# A helical minibinder against the YorD domain of phage SP-beta

## The target and its binding site

The target is a YorD domain-containing protein from bacteriophage SP-beta, a phage of Bacillus subtilis. The sequence used here may be one domain of it.

Target sequence: MDIATAIHNLKPEYEFGIEYVVEDINGTLTLTWLQDIEDKPTDEEIDAKIIELQADWDNQEYVRERIKKYPSIEEQLDMQYWDSVNGTTTWADKIAEIKSAHPKT

The site combines three surfaces. One is the loop E15, F16, G17 and I18, with an acid at one end and an exposed aromatic ring beside it. Next come the strands, where apolar V21, V22, I25 and L29 lie among the acids E23 and D24. The third is helical: A4, T5, H8 and N9 near the N-terminus, with M1 and D2 just before them, and L53 and W57 further along. It is a greasy surface edged with negative charge.

The binder is a 78-residue minibinder with three helices.

Starting design: DEEFRRMREFFRRVGRFGGRYYRRLIEMGKMTVEEAEAAVDRAMENIEKISKERGVSPARYFRFIEAFYRAFLEAAAQ

The predicted pose of the binder on its target:
């Protein structure tokens, strides 16, 4: 997570390149405000938001890993159709397998 | 002219960050390519607007916009 992502979360009405910009100088990020705005978030608020958003991102890793494993929507519909015809549970078994391999955190 | 070179480099560095940032937003599904293109256009218009307010000539501020946009595209493409 970075300065721009944090500012967008705190002030969705602010846009990169309008109210502020960020430079990348050899991996060091520097924030510059382009306007004199009374309600801009403080550096402390931005830093705290970065930590919060990073924790939220890390907590969602199981979702991202499940998405990589899920069959396509077309394949899932096909599995459900044939399960109905054949009296089988291949779709439900596959989904459960993926969810158990990547448990919610 | 030292100031001109410093400002052009500033916009180049901003473009590099912006290109990576918007590419990441698109990859995360937080923004469409079309939305990003519009946002970049607004940023370039804002560079022009601020430059005019500060009395910077078109010959100079077009170079700032160019430095920003070129670096942005390079960073977005990797």
């Amino acid at each position: 997570m970075d300065i721009a992502t944090a500012i967008h979360n705190l002030k969705p009405e602010y846009e990169f390149g309008i109210e502020y910009v960020v430079e990348d100088i050899n991996g060091t990020l520097t924030l510059t405000w382009l306007q004199d705005i009374e309600d801009k978030p403080t550096d402390e608020e931005i830093d705290a938001k970065i930590i919060e958003l990073q924790a939220d991102w890390d907590n969602q890793e199981y979702v991202r890993e499940r998405i990589k494993k899920y069959p396509s929507i077309e394949e899932q519909l096909d599995m459900q159709y044939w399960d109905s015809v054949n009296g089988t549970t291949t779709w439900a078994d596959k989904i459960a397998e993926i969810k158990s391999a990547h448990p919610k955190t | 002219d030292e100031e001109f070179r410093r400002m052009r480099e500033f916009f180049r560095r901003v473009g590099r960050f912006g290109g990576r940032y918007y590419r990441r937003l698109i990859e995360m599904g937080k923004m469409t390519v079309e939305e990003a293109e519009a946002a970049v256009d607004r940023a370039m218009e804002n560079i022009e607007k601020i430059s005019k307010e500060r009395g910077v000539s078109p010959a100079r501020y077009f170079r700032f916009i160019e430095a920003f946009y070129r670096a942005f595209l390079e960073a977005a493409a990797q």

Helix 1 of the binder did most of the work. Its F10, V14, F17, Y21 and Y22 covered the target's apolar patches, while R13, R20 and R24 formed salt bridges with E23, D24 and D2. M28 packed against W57. From helix 2, R42 paired with E15, and the side chain of N46 hydrogen-bonded to the backbone of G17 and I18. All structures and binding effects described here were calculated; none was measured in an experiment.

## Helix 1 and helix 2 over the strands and the E15–I18 loop

The first variant carried F to D at position 17. In the starting design, F17 sat mid-helix 1 and packed against the target's D2, A4, F16, V22 and L29. The edit was predicted to be strongly deleterious, and the starting design remained the current lead. The model gave no dependable pose, so D17's contacts cannot be read. A likely reason is that aspartate put a negative charge into a largely apolar pocket that also holds the acid D2.

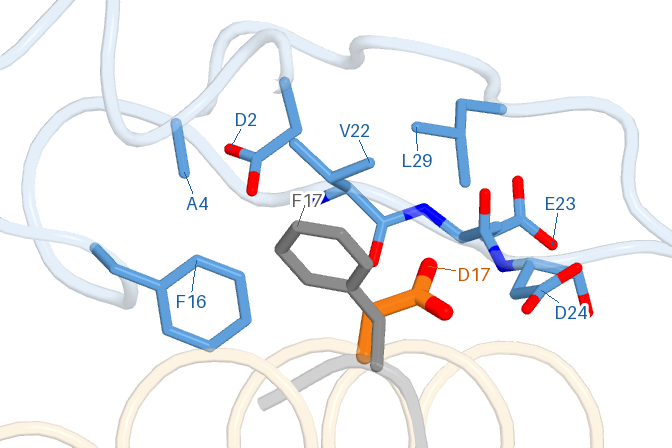
Close-up of F17D laid onto the earlier design's pose, with the old side chain gray, the new one orange and target residues D2, A4, F16, V22, E23, D24 and L29 blue. Dashes in these pictures mark polar contacts in a single prediction; the text counts only contacts that most of the models share.

The next variant joined R to M at position 42 with N to F at position 46, both on helix 2. R42 held the salt bridge with the target's E15; N46 hydrogen-bonded to the backbone of G17 and I18 and packed on I18. Predicted binding was far weaker, and the lead was unchanged. No trustworthy pose emerged to show what M42 and F46 touched. Methionine cannot pair with an acid, which may have contributed, but the two edits cannot be separated.

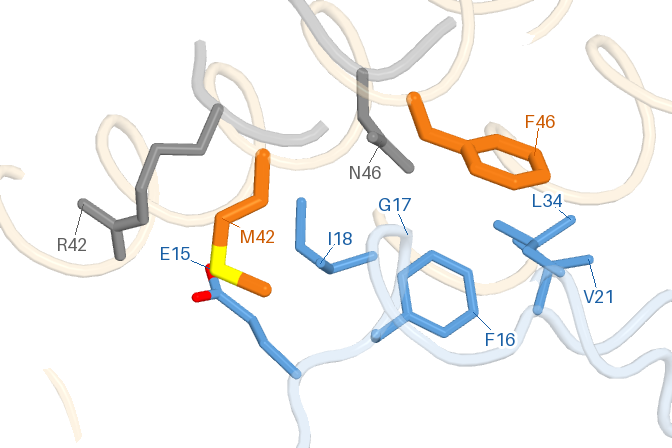
Close-up of R42M and N46F laid onto the earlier design's pose, with target residues E15, F16, G17, I18, V21 and L34.

Another variant paired Y to E at position 22 with R to L at position 42. Y22, on helix 1, packed on the target's F16, and R42 again bridged to E15. Together the edits were predicted to impair binding severely, so neither was kept. Their new contacts could not be assigned with confidence. Both made the binder more negative, a plausible handicap against an acidic site, though the share of each is unknown.

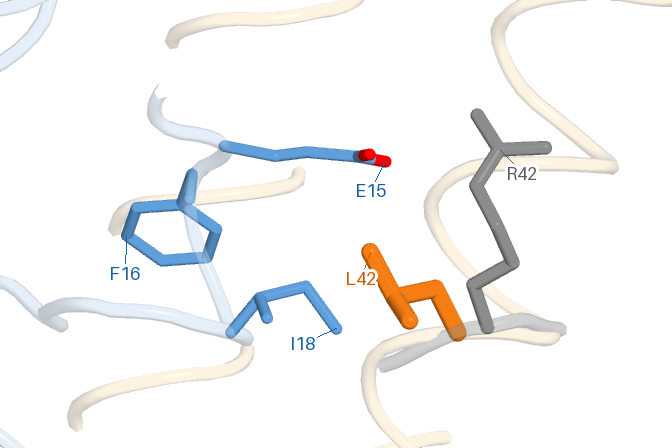
Close-up of R42L laid onto the earlier design's pose, with target residues E15, F16 and I18.

F to L at position 10 was then combined with A to E at position 39. F10, near the start of helix 1, packed on the target's V21 and E23; A39, on helix 2, only grazed E15. The predicted effect was strongly negative, and the lead stood. The complex was not placed reliably enough to describe L10 or E39. The new glutamate may have been repelled by E15, but the loss of the ring at position 10 is an equally open explanation.

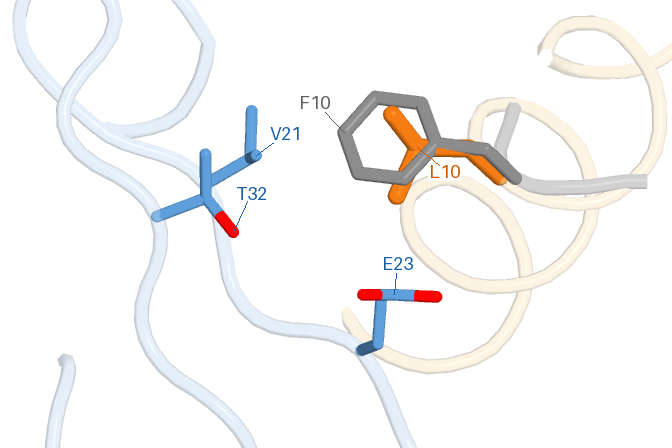
Close-up of F10L laid onto the earlier design's pose, with target residues V21, E23 and T32.

Position 10 changed again, F to A, this time with R to I at position 13. F10 had the same contacts as before, while R13 formed a salt bridge with the target's E23 and packed on E23 and I25. This pair, too, was predicted to be highly deleterious and was dropped. Without a well-defined pose, A10 and I13 have no contacts to report. The edits removed a large apolar side chain and a positive charge at once, and either loss could have mattered.

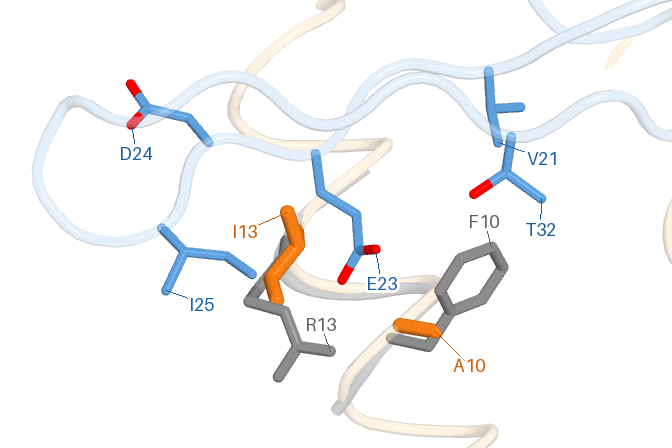
Close-up of F10A and R13I laid onto the earlier design's pose, with target residues V21, E23, D24, I25 and T32.

In the following variant, Y22 became R and R42 became E. As before, Y22 packed on F16 and R42 bridged to E15. Predicted binding was much weaker, leaving the starting design in the lead. How R22 and E42 met the target stayed unresolved. Glutamate at position 42 would set like charge against E15, a probable source of repulsion, although the change at position 22 may also have contributed.

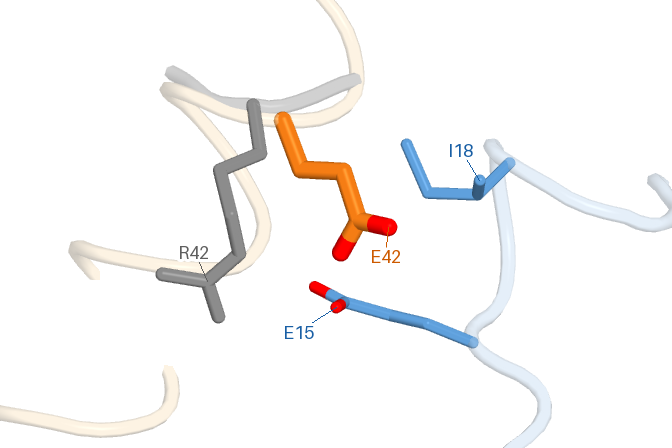
Close-up of R42E laid onto the earlier design's pose, with target residues E15 and I18.

## Helix 2 beside F16 and G17

A to V at position 43 was a single edit on helix 2. The small A43 came close to the target's F16, G17 and I18 but made little contact. The edit was predicted to be beneficial, and the variant became the current lead. V43 now packed on F16 and G17. The likely reason is simple: a larger apolar side chain covered more of an apolar part of the loop.

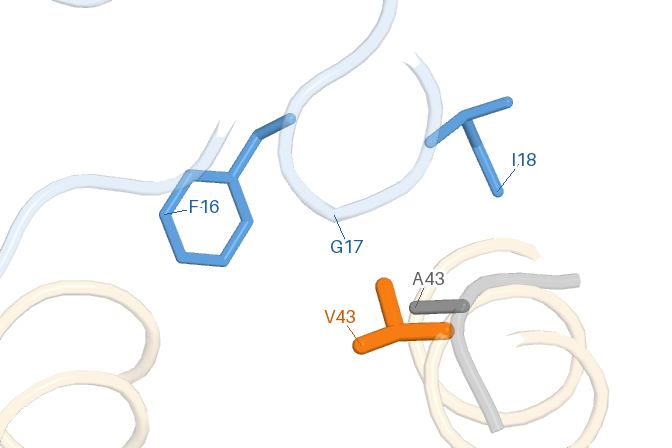
Close-up of A43V, with target residues F16, G17 and I18.

## The end of helix 1 and the loop after it

Building on that lead, the next variant combined Y to H at position 21 with K to Q at position 30. Y21 packed on the target's A4 and F16; K30, in the loop after helix 1, had no lasting contact. Predicted binding was stronger, and both edits were carried forward.

H21 kept the contacts with A4 and F16, while Q30 packed on H8 and hydrogen-bonded to N9. Nearby, L25 gained packing on H8, E27 on W57 and M28 on M1. In exchange, R13 lost a backbone-to-backbone hydrogen bond with D24 and its packing there, and the side chain of R16 lost a hydrogen bond to D24's backbone. The new contacts with the target's helices may account for the gain, but it belongs to the pair, not to either edit alone.

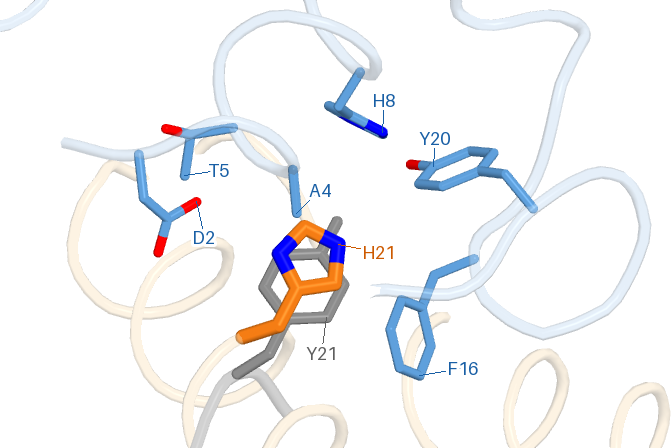
Close-up of Y21H, with target residues D2, A4, T5, H8, F16 and Y20.

## The middle of helix 1

V to M at position 14 changed a residue that packed on the target's F16 and V21. It was predicted to be neutral, and the lead did not change. M14 packed on the same two residues, though R13 lost its packing on I25. One apolar side chain had replaced another, which probably explains the small effect.

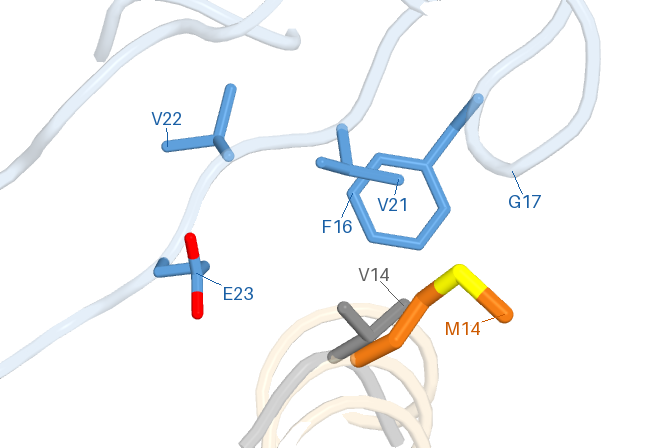
Close-up of V14M, with target residues F16, G17, V21, V22 and E23.

Next, F to Q at position 17 came with I to V at position 50. In the current lead, F17 packed on the target's A4, F16, V22 and L29, whereas I50, on helix 2, had no steady contact. The predicted effect was close to nil, and the edits were not adopted. Q17 packed on F16, V22 and E23; V50 still touched nothing steadily. M28 gained T5, but R13 lost I25 and R20 lost both its packing and its salt bridge with D24. Glutamine is polar but uncharged, which may be why it was tolerated where aspartate was not.

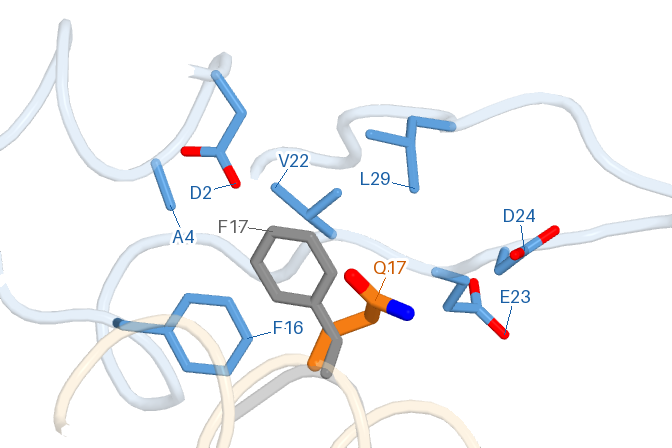
Close-up of F17Q, with target residues D2, A4, F16, V22, E23, D24 and L29.

F to Y at position 10 was then tried alone, on a residue packing against V21 and E23. It was predicted to be harmless, offering no reason to replace the lead. Y10 kept E23 but not V21, and R20 no longer packed on D24. Tyrosine retains the aromatic ring, which could have offset these losses.

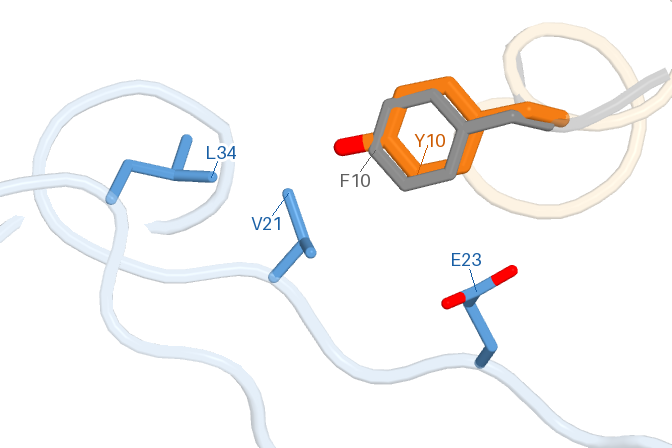
Close-up of F10Y, with target residues V21, E23 and L34.

## Helix 3, away from the target

F to Q at position 62 altered a helix 3 residue with no steady target contact. Predicted binding was essentially unchanged, and the lead stayed. Q62 made no steady contact either, so a neutral result is unsurprising.

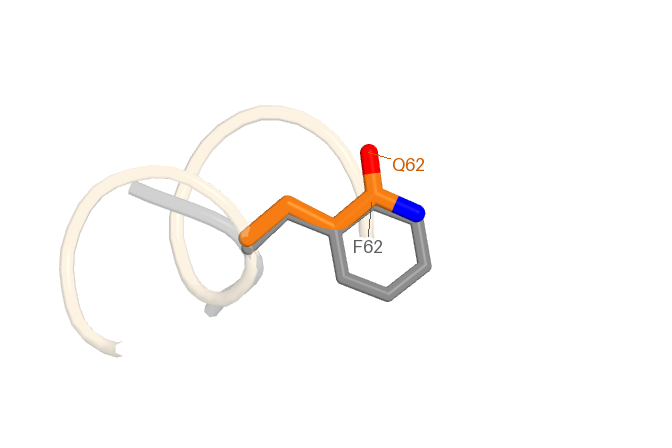
Close-up of F62Q, with no target residue close enough to be drawn.

A to I at position 67 affected the same helix, again at a residue without steady contact. This edit was also predicted to be neutral and was not carried forward. Despite its greater size, I67 did not reach the target, so it had no direct way to help.

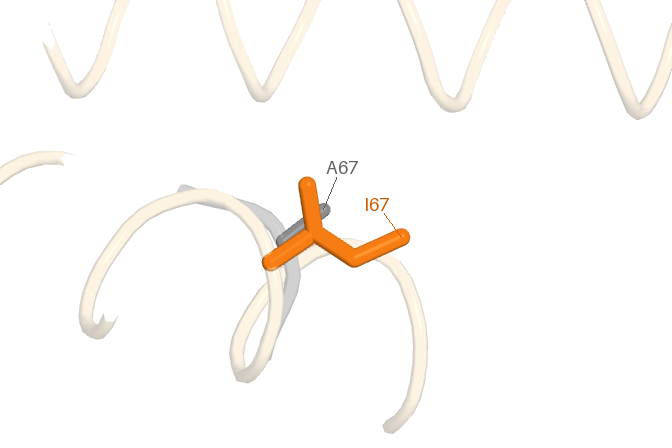
Close-up of A67I, with no target residue close enough to be drawn.

## Helix 1 facing F16

Y to F at position 22 changed a residue that, in the current lead, only brushed the target's F16. It was predicted to make no real difference, and the lead was retained. F22 packed on F16, and the side chain of R16 regained a hydrogen bond to D24's backbone. Both residues are aromatic, so the swap was chemically mild; the contacts do not explain why these gains brought no benefit.

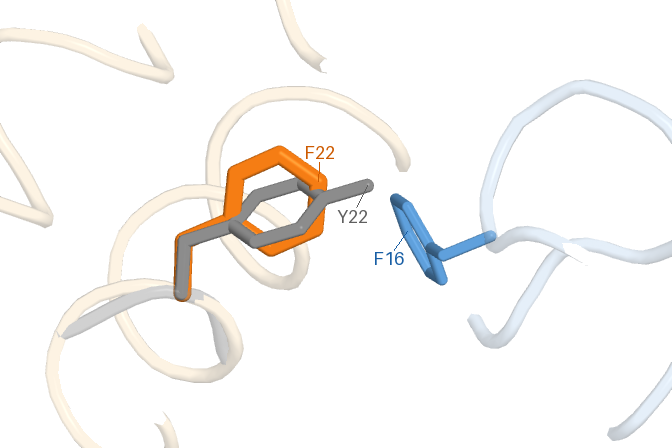
Close-up of Y22F, with target residue F16.

F to Q at position 17 returned, now beside Y to H at position 22. F17 packed on A4, F16, V22 and L29, and Y22 brushed F16. The pair was predicted to be neutral and was set aside. Q17 again packed on F16, V22 and E23, and H22 touched F16 only lightly. R24 gained M1 and M28 gained T5, while R13 lost I25 and R20 lost its packing and salt bridge with D24. These gains and losses may have roughly balanced.

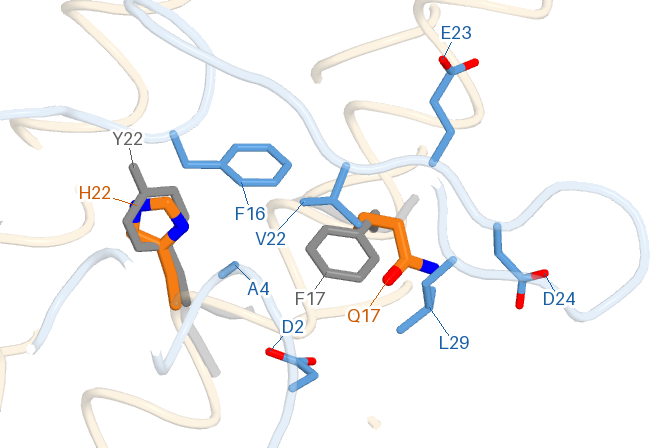
Close-up of F17Q and Y22H, with target residues D2, A4, F16, V22, E23, D24 and L29.

## Helix 1 and its loop near H8, and back to E15

L to I at position 25 was joined by M to Q at position 31. L25 packed on the target's H8, and M31, in the loop, barely reached it. Together they were predicted to be strongly deleterious, so the lead held. Neither I25 nor Q31 made steady contact. H21 lost F16, E27 lost W57 and Q30 lost its packing on H8, while R13 and R16 regained contacts with D24. The lost packing probably outweighed those gains, but the edits cannot be judged separately.

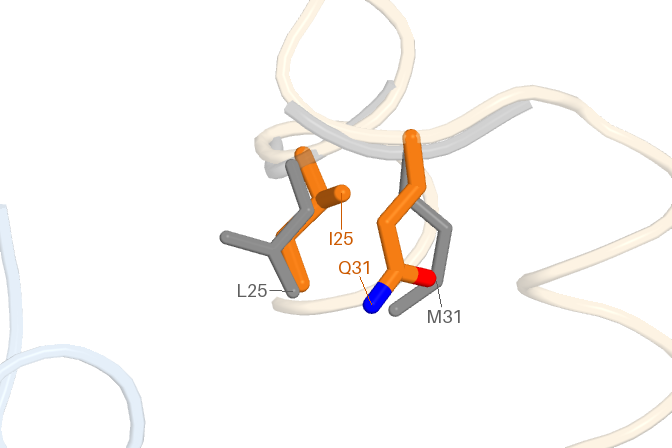
Close-up of L25I and M31Q, with the old binder laid onto the new pose and no target residue close enough to be drawn.

The last variant combined H to L at position 21 with R to L at position 42. H21 packed on A4 and F16, and R42 bridged to E15. Predicted binding was far weaker, and neither edit was kept. Once more, the model offered no pose firm enough to reveal the new contacts. Losing the positive partner for E15 is a reasonable suspect, with the change at position 21 another.

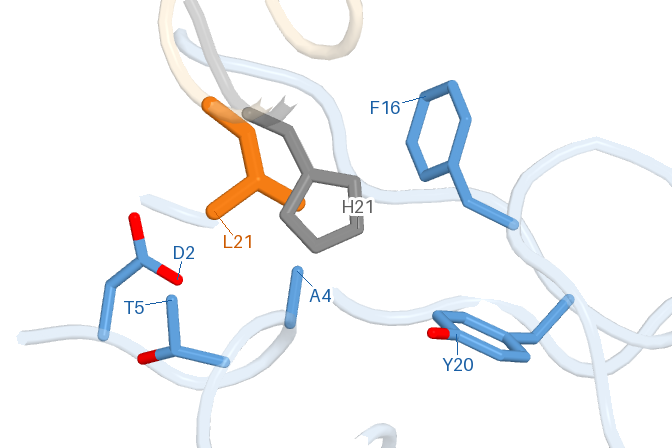
Close-up of H21L laid onto the earlier design's pose, with target residues D2, A4, T5, F16 and Y20.

## The final design

The best design overall carried A43V, Y21H and K30Q. Its predicted binding was much stronger than that of the starting design, and its modelled interface was well defined.

Final design: DEEFRRMREFFRRVGRFGGRHYRRLIEMGQMTVEEAEAAVDRVMENIEKISKERGVSPARYFRFIEAFYRAFLEAAAQ

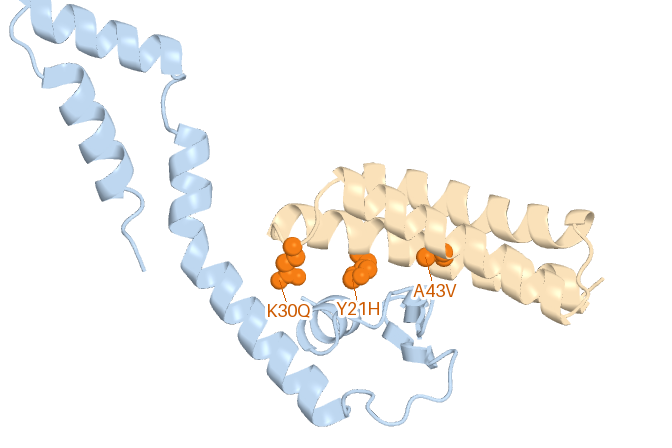
The whole final complex, with the target pale blue, the binder pale orange and the side chains that differ from the start shown as orange spheres.

## What this target wants from a binder

The predictions favor a helix that lays apolar and aromatic side chains over F16 and the strands, with arginines facing the surrounding acids. At position 10, an aromatic side chain looks safest: tyrosine was tolerated, while leucine and alanine appeared only in failing pairs. Position 14 accepts valine or methionine. At position 17, phenylalanine or glutamine is acceptable, but aspartate is best avoided. Position 22 tolerates phenylalanine and, alongside F17Q, histidine; the charged residues tried there failed only in company with changes at R42.

R42 is best kept as arginine opposite E15. Every variant that replaced it was predicted to bind far worse, though each also carried another edit. R13 deserves similar caution, since its only replacement came with F10A. At position 43, valine is favored over alanine, the clearest single-edit gain.

Near the target's helices, H21 and Q30 are favored as a pair, and L25 is worth keeping against H8, although its replacement was tested only alongside M31Q. The edits at helix 3 positions 62 and 67, far from the target, gave no predicted benefit. The main things to avoid are added negative charge facing E15 or D2 and the loss of arginines that pair with the target's acids.